Substitutions in a nanobody modelled against a Hydrocarboniphaga effusa thioesterase domain

The starting design is a 114-residue nanobody whose three binding loops, CDR1, CDR2 and CDR3, lie across a surface of strands and adjoining loops on a thioesterase domain-containing protein from Hydrocarboniphaga effusa. All structures here are computed, and each statement about binding rests on a prediction for the interface, not on a measurement.

Target sequence: MQPHPIGTTLSVEALDAIIATSPFNVWLGQQVQSIGDDGIVVRVRWREEFVGAAATGHAHGGIFAALVNSCGCYAVAAKLGRTVPTVDLRCDFHRPGKPGDLLVAAHVVKLGRTLANVDVMIRDERGQHLASGRAVYLTQP

Starting nanobody sequence: QVQLVESGGGLVQVGGSLRLSCVVSGSYSSVSWIGWYRQAPGKRREMVADILDESWIKYAGSVKGRFTISRDNAKKTSYLQMNNVKPEDTGVYYCRLDFFDEYWGQGTQVTVSS

A model of the two together, with the target as the first chain:
Amino acid sequence: MQPHPIGTTLSVEALDAIIATSPFNVWLGQQVQSIGDDGIVVRVRWREEFVGAAATGHAHGGIFAALVNSCGCYAVAAKLGRTVPTVDLRCDFHRPGKPGDLLVAAHVVKLGRTLANVDVMIRDERGQHLASGRAVYLTQP
Amino acid sequence: QVQLVESGGGLVQVGGSLRLSCVVSGSYSSVSWIGWYRQAPGKRREMVADILDESWIKYAGSVKGRFTISRDNAKKTSYLQMNNVKPEDTGVYYCRLDFFDEYWGQGTQVTVSS
Repeated sequence: MQPHPIGTTLSVEALDAIIATSPFNVWLGQQVQSIGDDGIVVRVRWREEFVGAAATGHAHGGIFAALVNSCGCYAVAAKLGRTVPTVDLRCDFHRPGKPGDLLVAAHVVKLGRTLANVDVMIRDERGQHLASGRAVYLTQP
Repeated sequence: QVQLVESGGGLVQVGGSLRLSCVVSGSYSSVSWIGWYRQAPGKRREMVADILDESWIKYAGSVKGRFTISRDNAKKTSYLQMNNVKPEDTGVYYCRLDFFDEYWGQGTQVTVSS
């Protein structure tokens, strides 16, 4: 009887190397904080280019959607050792993003042979919910 | 369904120590936020400590240096170690699990007596 192989979760260093191959995701300024059994935590350093409206100083909503997509993908990549294309994503915005670091938690809900489902939550350093999302990725090679 | 059960509350002398536990049953993510909150009689529920992982831990100023939050993802459990307790630490202590949905326990009473 041959047991199913146990997947090898990447190290932070290995996941950082994968992130480094994407100029856009490098520009986002993602720092992998931790990799758990079923997800990752990423810190994102604030940068002025995130501002969507100069008058308020609030982040553009597109930054949150990009982080849902990116951090969701990297949560899957931590398990598969490769990035996967996005099939679908949804981002809900809860509060304005003000200057300060972001904490992004991506939870792999299901990792199948064809599809992966990931839930993503974005909070500021004070712990306030800024945005949440769900993404579906194609895992078929 | 997700349920949170706090335990370890009770009567403790000023200056003493107490450890609270929160066990999560049901769906649990290692990347969720776990927090401890308390409510004293006649007061609003306030944050005591909040943890995501070892790189992100927050404490209320009134407990910093005296209380320590931790989590054990394998046991789906959070601990609140309360040292050098004061009368103002008296209240009901609630555990909170937060990601997409927010879940609360029923609370455990801590009473600090002189």

Residues are numbered sequentially along each chain, without an antibody numbering scheme. The nanobody's CDR1 reaches the target's Asp38 and the strand surface around Val41 and Ala105. CDR2 lies by the target's Ser34, Val41 and Leu103, while CDR3 sets two phenylalanines around the target's Met121 and an aspartate against its Arg123. Each round makes one substitution in the incumbent, the best design up to that point.

Round 1. With glutamate in place of Lys58 in CDR2, predicted binding is weaker. The lysine only grazes the target's Glu125, and the variant yields no reliable pose. Repulsion between two neighboring acids is a plausible cause. The starting design remains the incumbent.

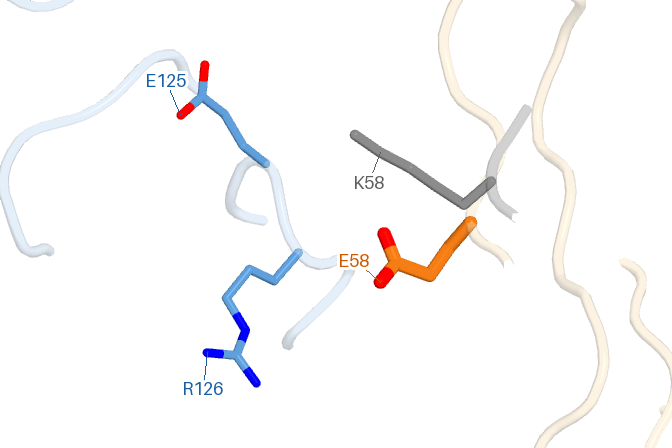
Glutamate in place of Lys58 near the target's Glu125 and Arg126, with the old side chain in gray, the new one in orange and target residues in blue. Only one of the repeated predictions is pictured each time, with dashes for its possible hydrogen bonds; some don't hold up in repeat predictions, and the text doesn't count them.

Round 2. Aspartate in place of Ser30 in CDR1 is predicted to impair binding severely. The serine hydrogen-bonds to the target's Asp38 through both backbone and side chain. Aspartate removes the hydroxyl donor and brings negative charge to an already acidic loop, which may explain why the complex can no longer be modelled with confidence. Ser30 stays.

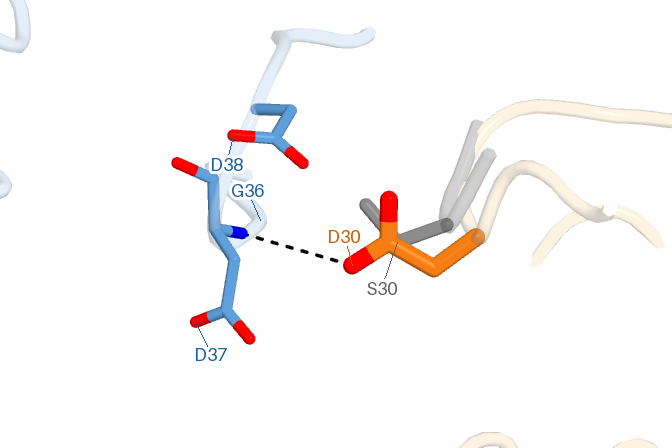
Aspartate in place of Ser30, with the target's Gly36, Asp37 and Asp38.

Round 3. Phenylalanine in place of Leu52 in CDR2 makes predicted binding much weaker. The leucine rests against the target's Val41, whereas the variant has no dependable placement. Both side chains are hydrophobic, so the larger, rigid ring is the likely difficulty. The substitution is dropped.

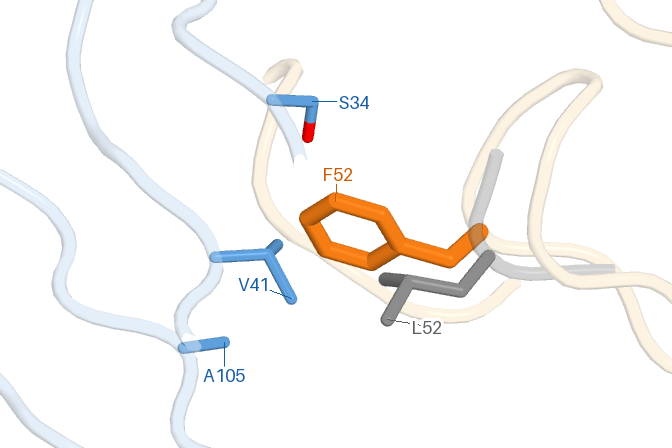
Phenylalanine in place of Leu52, with the target's Ser34, Val41 and Ala105.

Round 4. When leucine takes the place of Phe99 in CDR3, predicted binding falls sharply. The ring covers the target's Ala105, His107, Asp119, Val120 and Met121, and no trustworthy pose emerges without it. Leucine probably lacks the broad, flat face needed to span this stretch of sheet. Phe99 is retained.

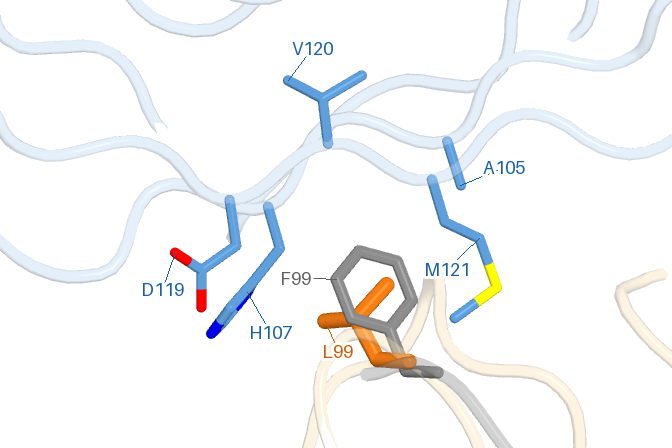
Leucine in place of Phe99, with the target's Ala105, His107, Asp119, Val120 and Met121.

Round 5. Isoleucine in place of Val31 in CDR1 is predicted to impair binding greatly. The valine nestles among the target's Gly39, Ile40, Val41, Ala105 and His107. Isoleucine adds only one carbon, yet the pose becomes uncertain, suggesting a niche with no spare room. The incumbent is unchanged.

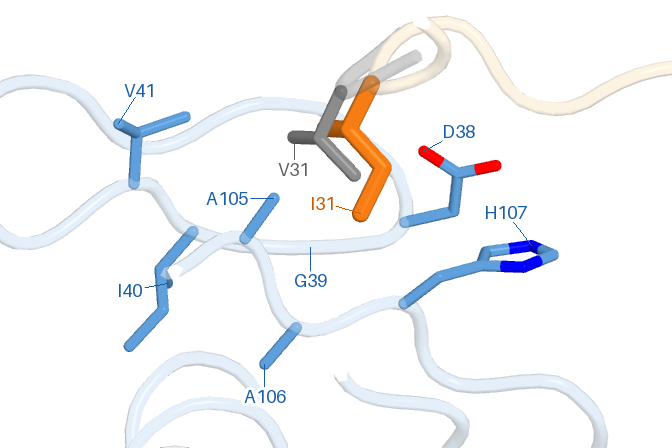
Isoleucine in place of Val31, with the target's Asp38, Gly39, Ile40, Val41, Ala105, Ala106 and His107.

Round 6. With asparagine in place of Val31, predicted binding is far weaker. The valine's snug packing again gives way to an unreliable model. Asparagine is close in size but differently shaped, and its amide would probably shed water in this largely nonpolar niche without finding good partners. Val31 is kept.

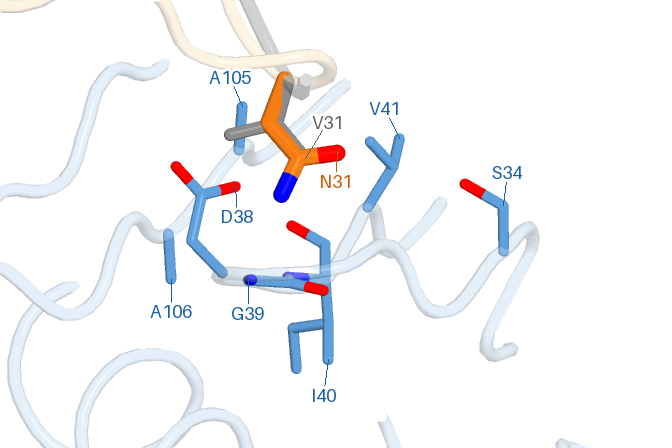
Asparagine in place of Val31, with the target's Ser34, Asp38, Gly39, Ile40, Val41, Ala105 and Ala106.

Round 7. Histidine in place of Trp33 in CDR1 leaves predicted binding essentially unchanged. Tryptophan touches the target's Ala105, Met121 and Arg123, while histidine reaches only Arg123. Elsewhere, the nanobody's Phe100 gains contact with the target's Val120, and its Asp50 loses a salt bridge to Arg123. The large indole thus appears dispensable, but with no clear gain the incumbent stands.

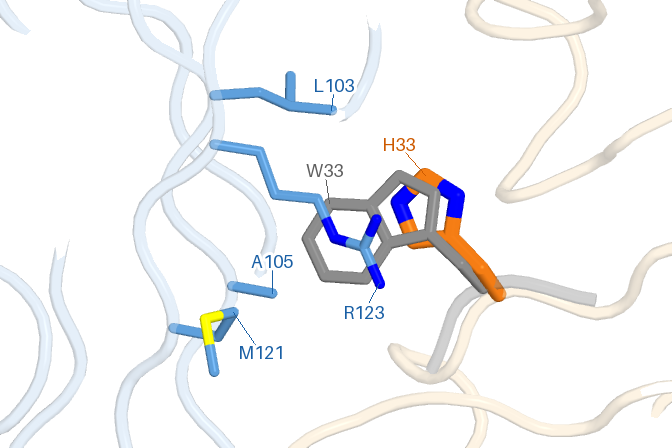
Histidine in place of Trp33, with the target's Leu103, Ala105, Met121 and Arg123.

Round 8. Tyrosine in place of Asp101 in CDR3 is predicted to improve binding. Neither residue makes lasting contact with the target. The nanobody's Asp53 gains packing against the target's Ser34, and the salt bridge from Asp50 to the target's Arg123 disappears. These shifts do not explain the gain, which may be an indirect effect on the loop. The Tyr101 design becomes the incumbent.

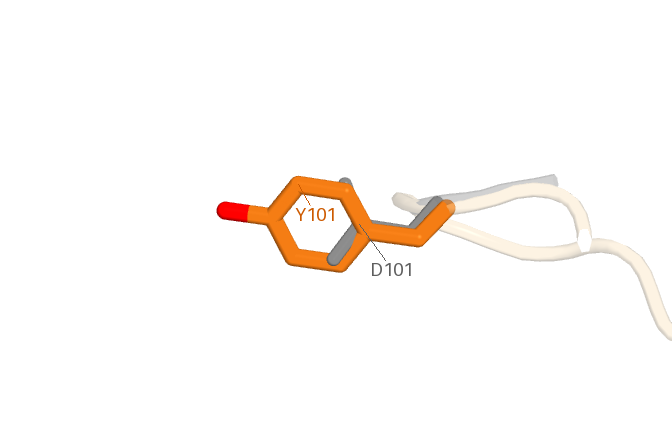
Tyrosine in place of Asp101, with no target residue close enough to be drawn.

Round 9. Arginine in place of Ser29 in CDR1 gives weaker predicted binding. It preserves the serine's contact with the target's His107 and adds a salt bridge to the target's Asp119, while the nanobody's Asp50 regains its bridge to Arg123. The contacts alone do not account for the decline, although exposed ion pairs often fail to repay the cost of desolvating and ordering their side chains. Ser29 remains.

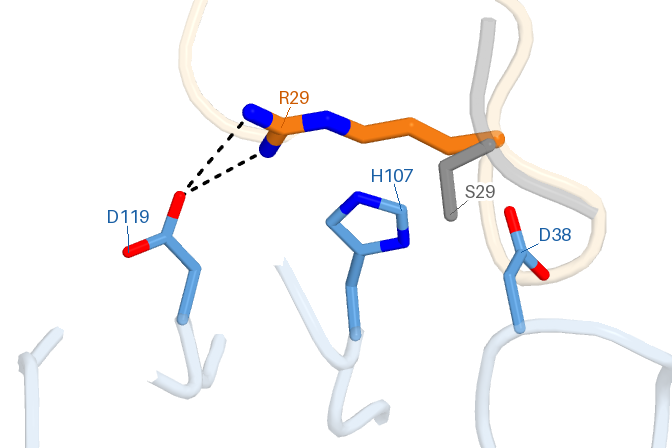
Arginine in place of Ser29, with the target's Asp38, His107 and Asp119.

Round 10. With arginine in place of Lys58, predicted binding is much weaker. In this incumbent the lysine forms a salt bridge with the target's Glu125. Arginine instead lies against the target's Arg126 and hydrogen-bonds to its backbone. Some contacts appear elsewhere, but the nanobody's Trp56 loses a hydrogen bond to the Glu125 backbone, and Asp53 and Phe100 lose some packing. Together with round 1, this suggests that pairing with Glu125 depends on side-chain shape as well as charge. Lys58 is kept.

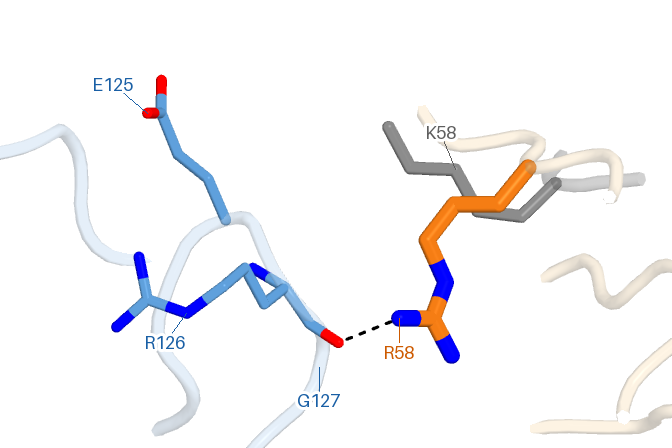
Arginine in place of Lys58, with the target's Glu125, Arg126 and Gly127.

Round 11. Phenylalanine in place of Val31 is predicted to impair binding heavily. No credible pose results, consistent with a ring too large for the space that valine fills between the target's Gly39, Val41 and Ala105. The variant is discarded.

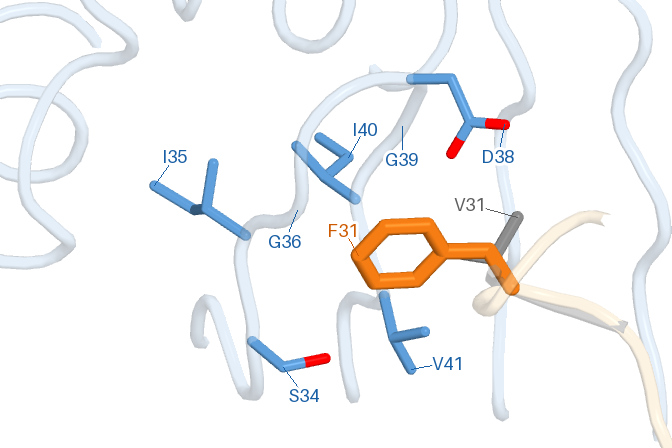
Phenylalanine in place of Val31, with the target's Ser34, Ile35, Gly36, Asp38, Gly39, Ile40 and Val41.

Round 12. Predicted binding is weaker with glutamine in place of Trp56 in CDR2. The tryptophan lies against the target's Leu103 and Gly127 and hydrogen-bonds to the backbone of Glu125. Glutamine keeps only the Leu103 contact and finds a hydrogen bond to the target's Arg43. The nanobody's Asp98 gains a backbone bond to Arg123, while its Trp33 and Phe100 lose some packing. The new polar contacts seem a poor trade for the indole's broad surface, and Trp56 stays.

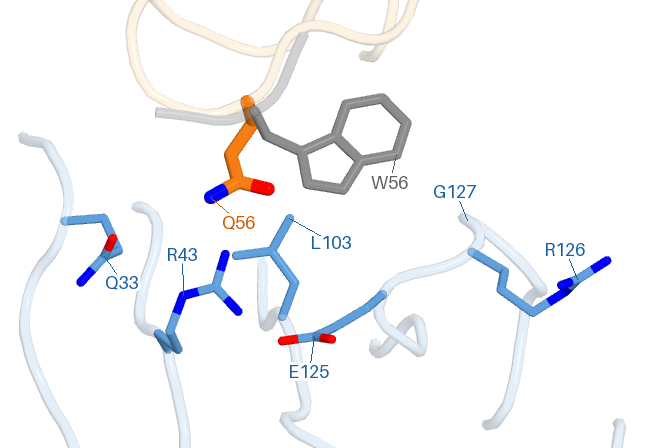
Glutamine in place of Trp56, with the target's Gln33, Arg43, Leu103, Glu125, Arg126 and Gly127.

Round 13. Arginine in place of Ser30 makes predicted binding far weaker. Its charge complements the target's Asp38, yet the serine's hydrogen bonds to that residue give way to an unreliable pose. Since both an acid and a base fare badly here, the site probably needs a small hydroxyl donor at close range. The incumbent holds.

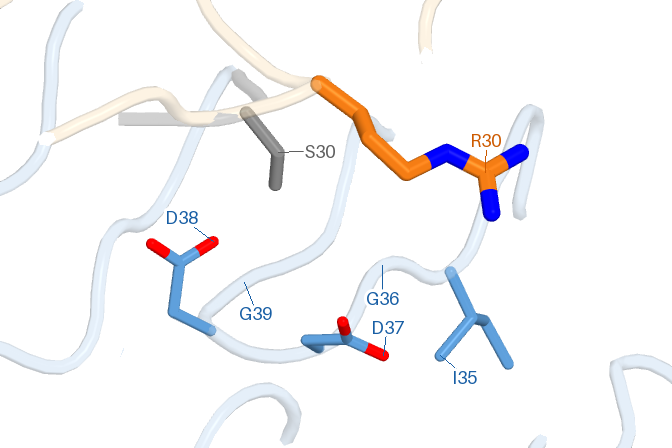
Arginine in place of Ser30, with the target's Ile35, Gly36, Asp37, Asp38 and Gly39.

Round 14. Tyrosine in place of Leu52 is predicted to impair binding substantially. Like leucine, it touches the target's Val41, but the nanobody's Trp33 loses contact with the target's Ala105 and Met121, and Asp53 no longer packs against the target's Ser34. The ring may prop the neighboring loops away from the surface, in keeping with round 3. It is not adopted.

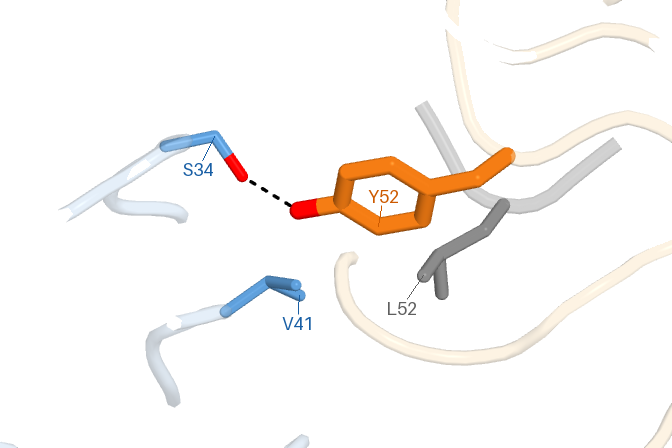
Tyrosine in place of Leu52, with the target's Ser34 and Val41.

Round 15. With isoleucine in place of Leu52, predicted binding is stronger. The contact with the target's Val41 persists. The nanobody's Ser29 gains a hydrogen bond to the target's Asp38, and Trp33 now touches the target's Leu103, while Asp53, Trp56 and Phe100 each give up a contact. This mixed exchange offers no clear explanation, but branching nearer the backbone may fit Val41 better without the bulk of a ring. Ile52 joins Tyr101 in the new incumbent.

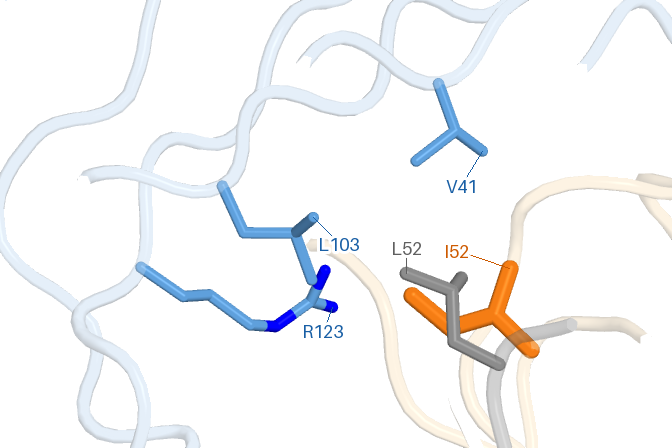
Isoleucine in place of Leu52, with the target's Val41, Leu103 and Arg123.

Round 16. Leucine in place of Trp33 is predicted to improve binding. The tryptophan now touches the target's Leu103 and Arg123, and leucine keeps only Arg123. The nanobody's Trp56 recovers its hydrogen bond to the target's Glu125 backbone and gains contact with Arg126, and Asp53 again packs against Ser34, although Ser30 and Lys58 each lose a bond to the target's backbone. A smaller side chain may let CDR2 settle, and the neutral result with histidine suggests that shape or nonpolar character also matters. Leu33 is carried forward.

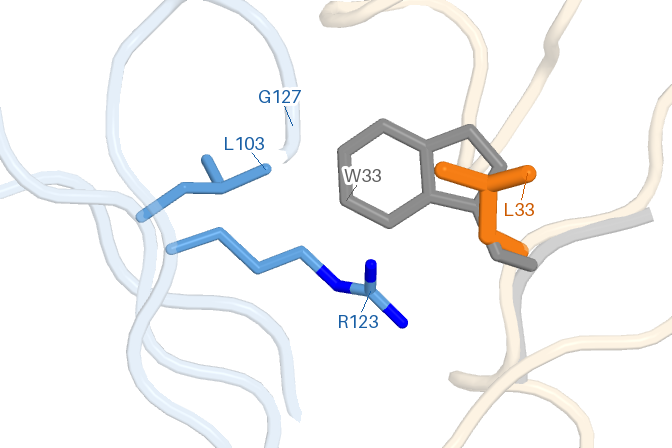
Leucine in place of Trp33, with the target's Leu103, Arg123 and Gly127.

Round 17. Leucine in place of Val31 leaves predicted binding much weaker. The valine still occupies its niche by the target's Gly39, Val41 and Ala105, and the longer side chain produces no convincing pose. Even a modest increase in size appears to be too much here. Val31 remains.

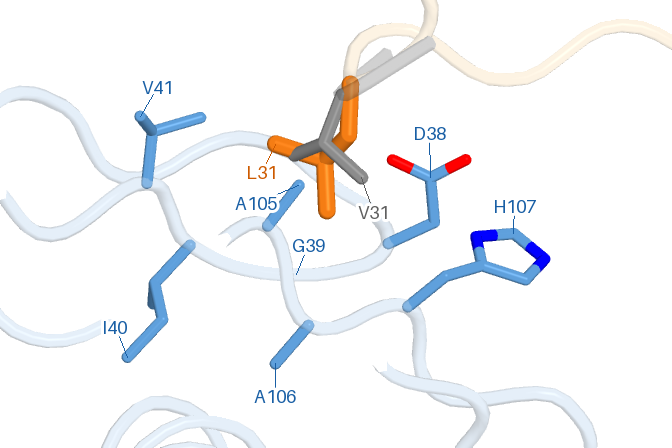
Leucine in place of Val31, with the target's Asp38, Gly39, Ile40, Val41, Ala105, Ala106 and His107.

Round 18. Tyrosine in place of Asp53 in CDR2 is predicted to impair binding markedly. The aspartate touches and hydrogen-bonds to the target's Ser34. Tyrosine spreads over the target's Ser34, Ile35 and Gly36 and bonds to the Ile35 backbone, but the hydrogen bond to Ser34 is lost, as is that from the nanobody's Trp56 to the Glu125 backbone. The wider footprint may come at the cost of displacing CDR2. Asp53 is retained.

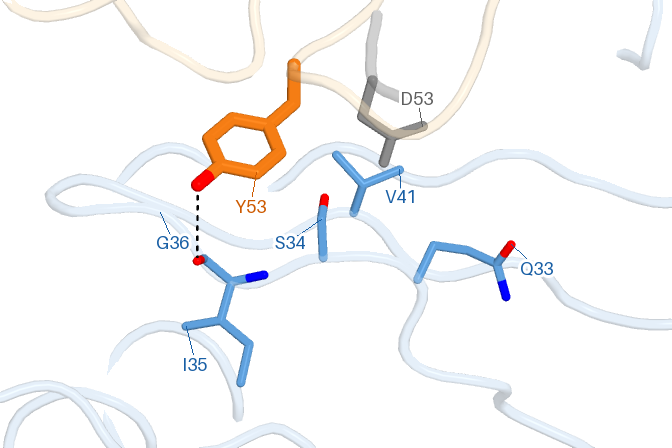
Tyrosine in place of Asp53, with the target's Gln33, Ser34, Ile35, Gly36 and Val41.

The best design overall is the incumbent from round 16, which carries Leu33, Ile52 and Tyr101. Its interface is modelled with confidence, and its predicted binding is far stronger than that of the starting design.

Final nanobody sequence: QVQLVESGGGLVQVGGSLRLSCVVSGSYSSVSLIGWYRQAPGKRREMVADIIDESWIKYAGSVKGRFTISRDNAKKTSYLQMNNVKPEDTGVYYCRLDFFYEYWGQGTQVTVSS

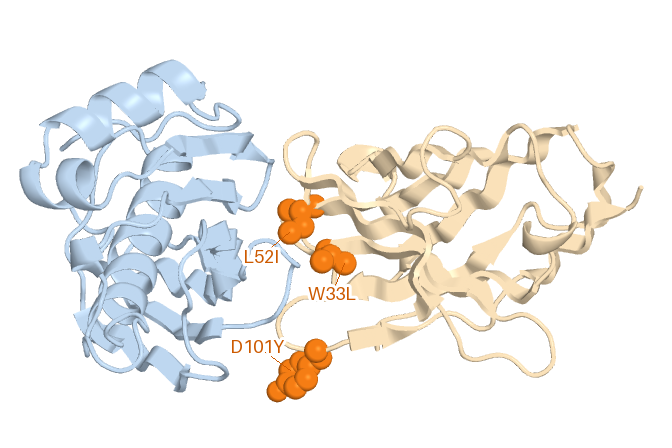
The final complex, with the target in pale blue, the nanobody in pale orange and the side chains that differ from the start as orange spheres.

For this target, the predictions favor a close fit over added bulk or extra contacts. The nanobody's CDR1 is best anchored by a small hydroxyl at position 30, bonded to the target's Asp38, and by valine at 31 in the niche beside the target's Gly39, Val41 and Ala105. Compact aliphatic side chains suit positions 33 and 52, with leucine against the target's Arg123 and isoleucine against its Val41. Broad aromatic faces are preferred at 99, over the sheet around the target's Met121, and at 56, by its Leu103 and Gly127. Aspartate is favored at 53, next to the target's Ser34, as is lysine at 58, near its Glu125. Tyrosine is preferred to aspartate at 101, though it makes no steady contact. The nanobody's Asp98, paired with the target's Arg123 and His129, and Phe100, against its Met121 and Arg134, also carry the modelled interface but are untested by substitution.

The predictions argue against larger or polar residues at 31, charged residues at 30, rings at 52 or 53, and giving up the rings at 56 or 99. They also disfavor arginine at 29 or 58, even where a nearby acid on the target seems to invite it.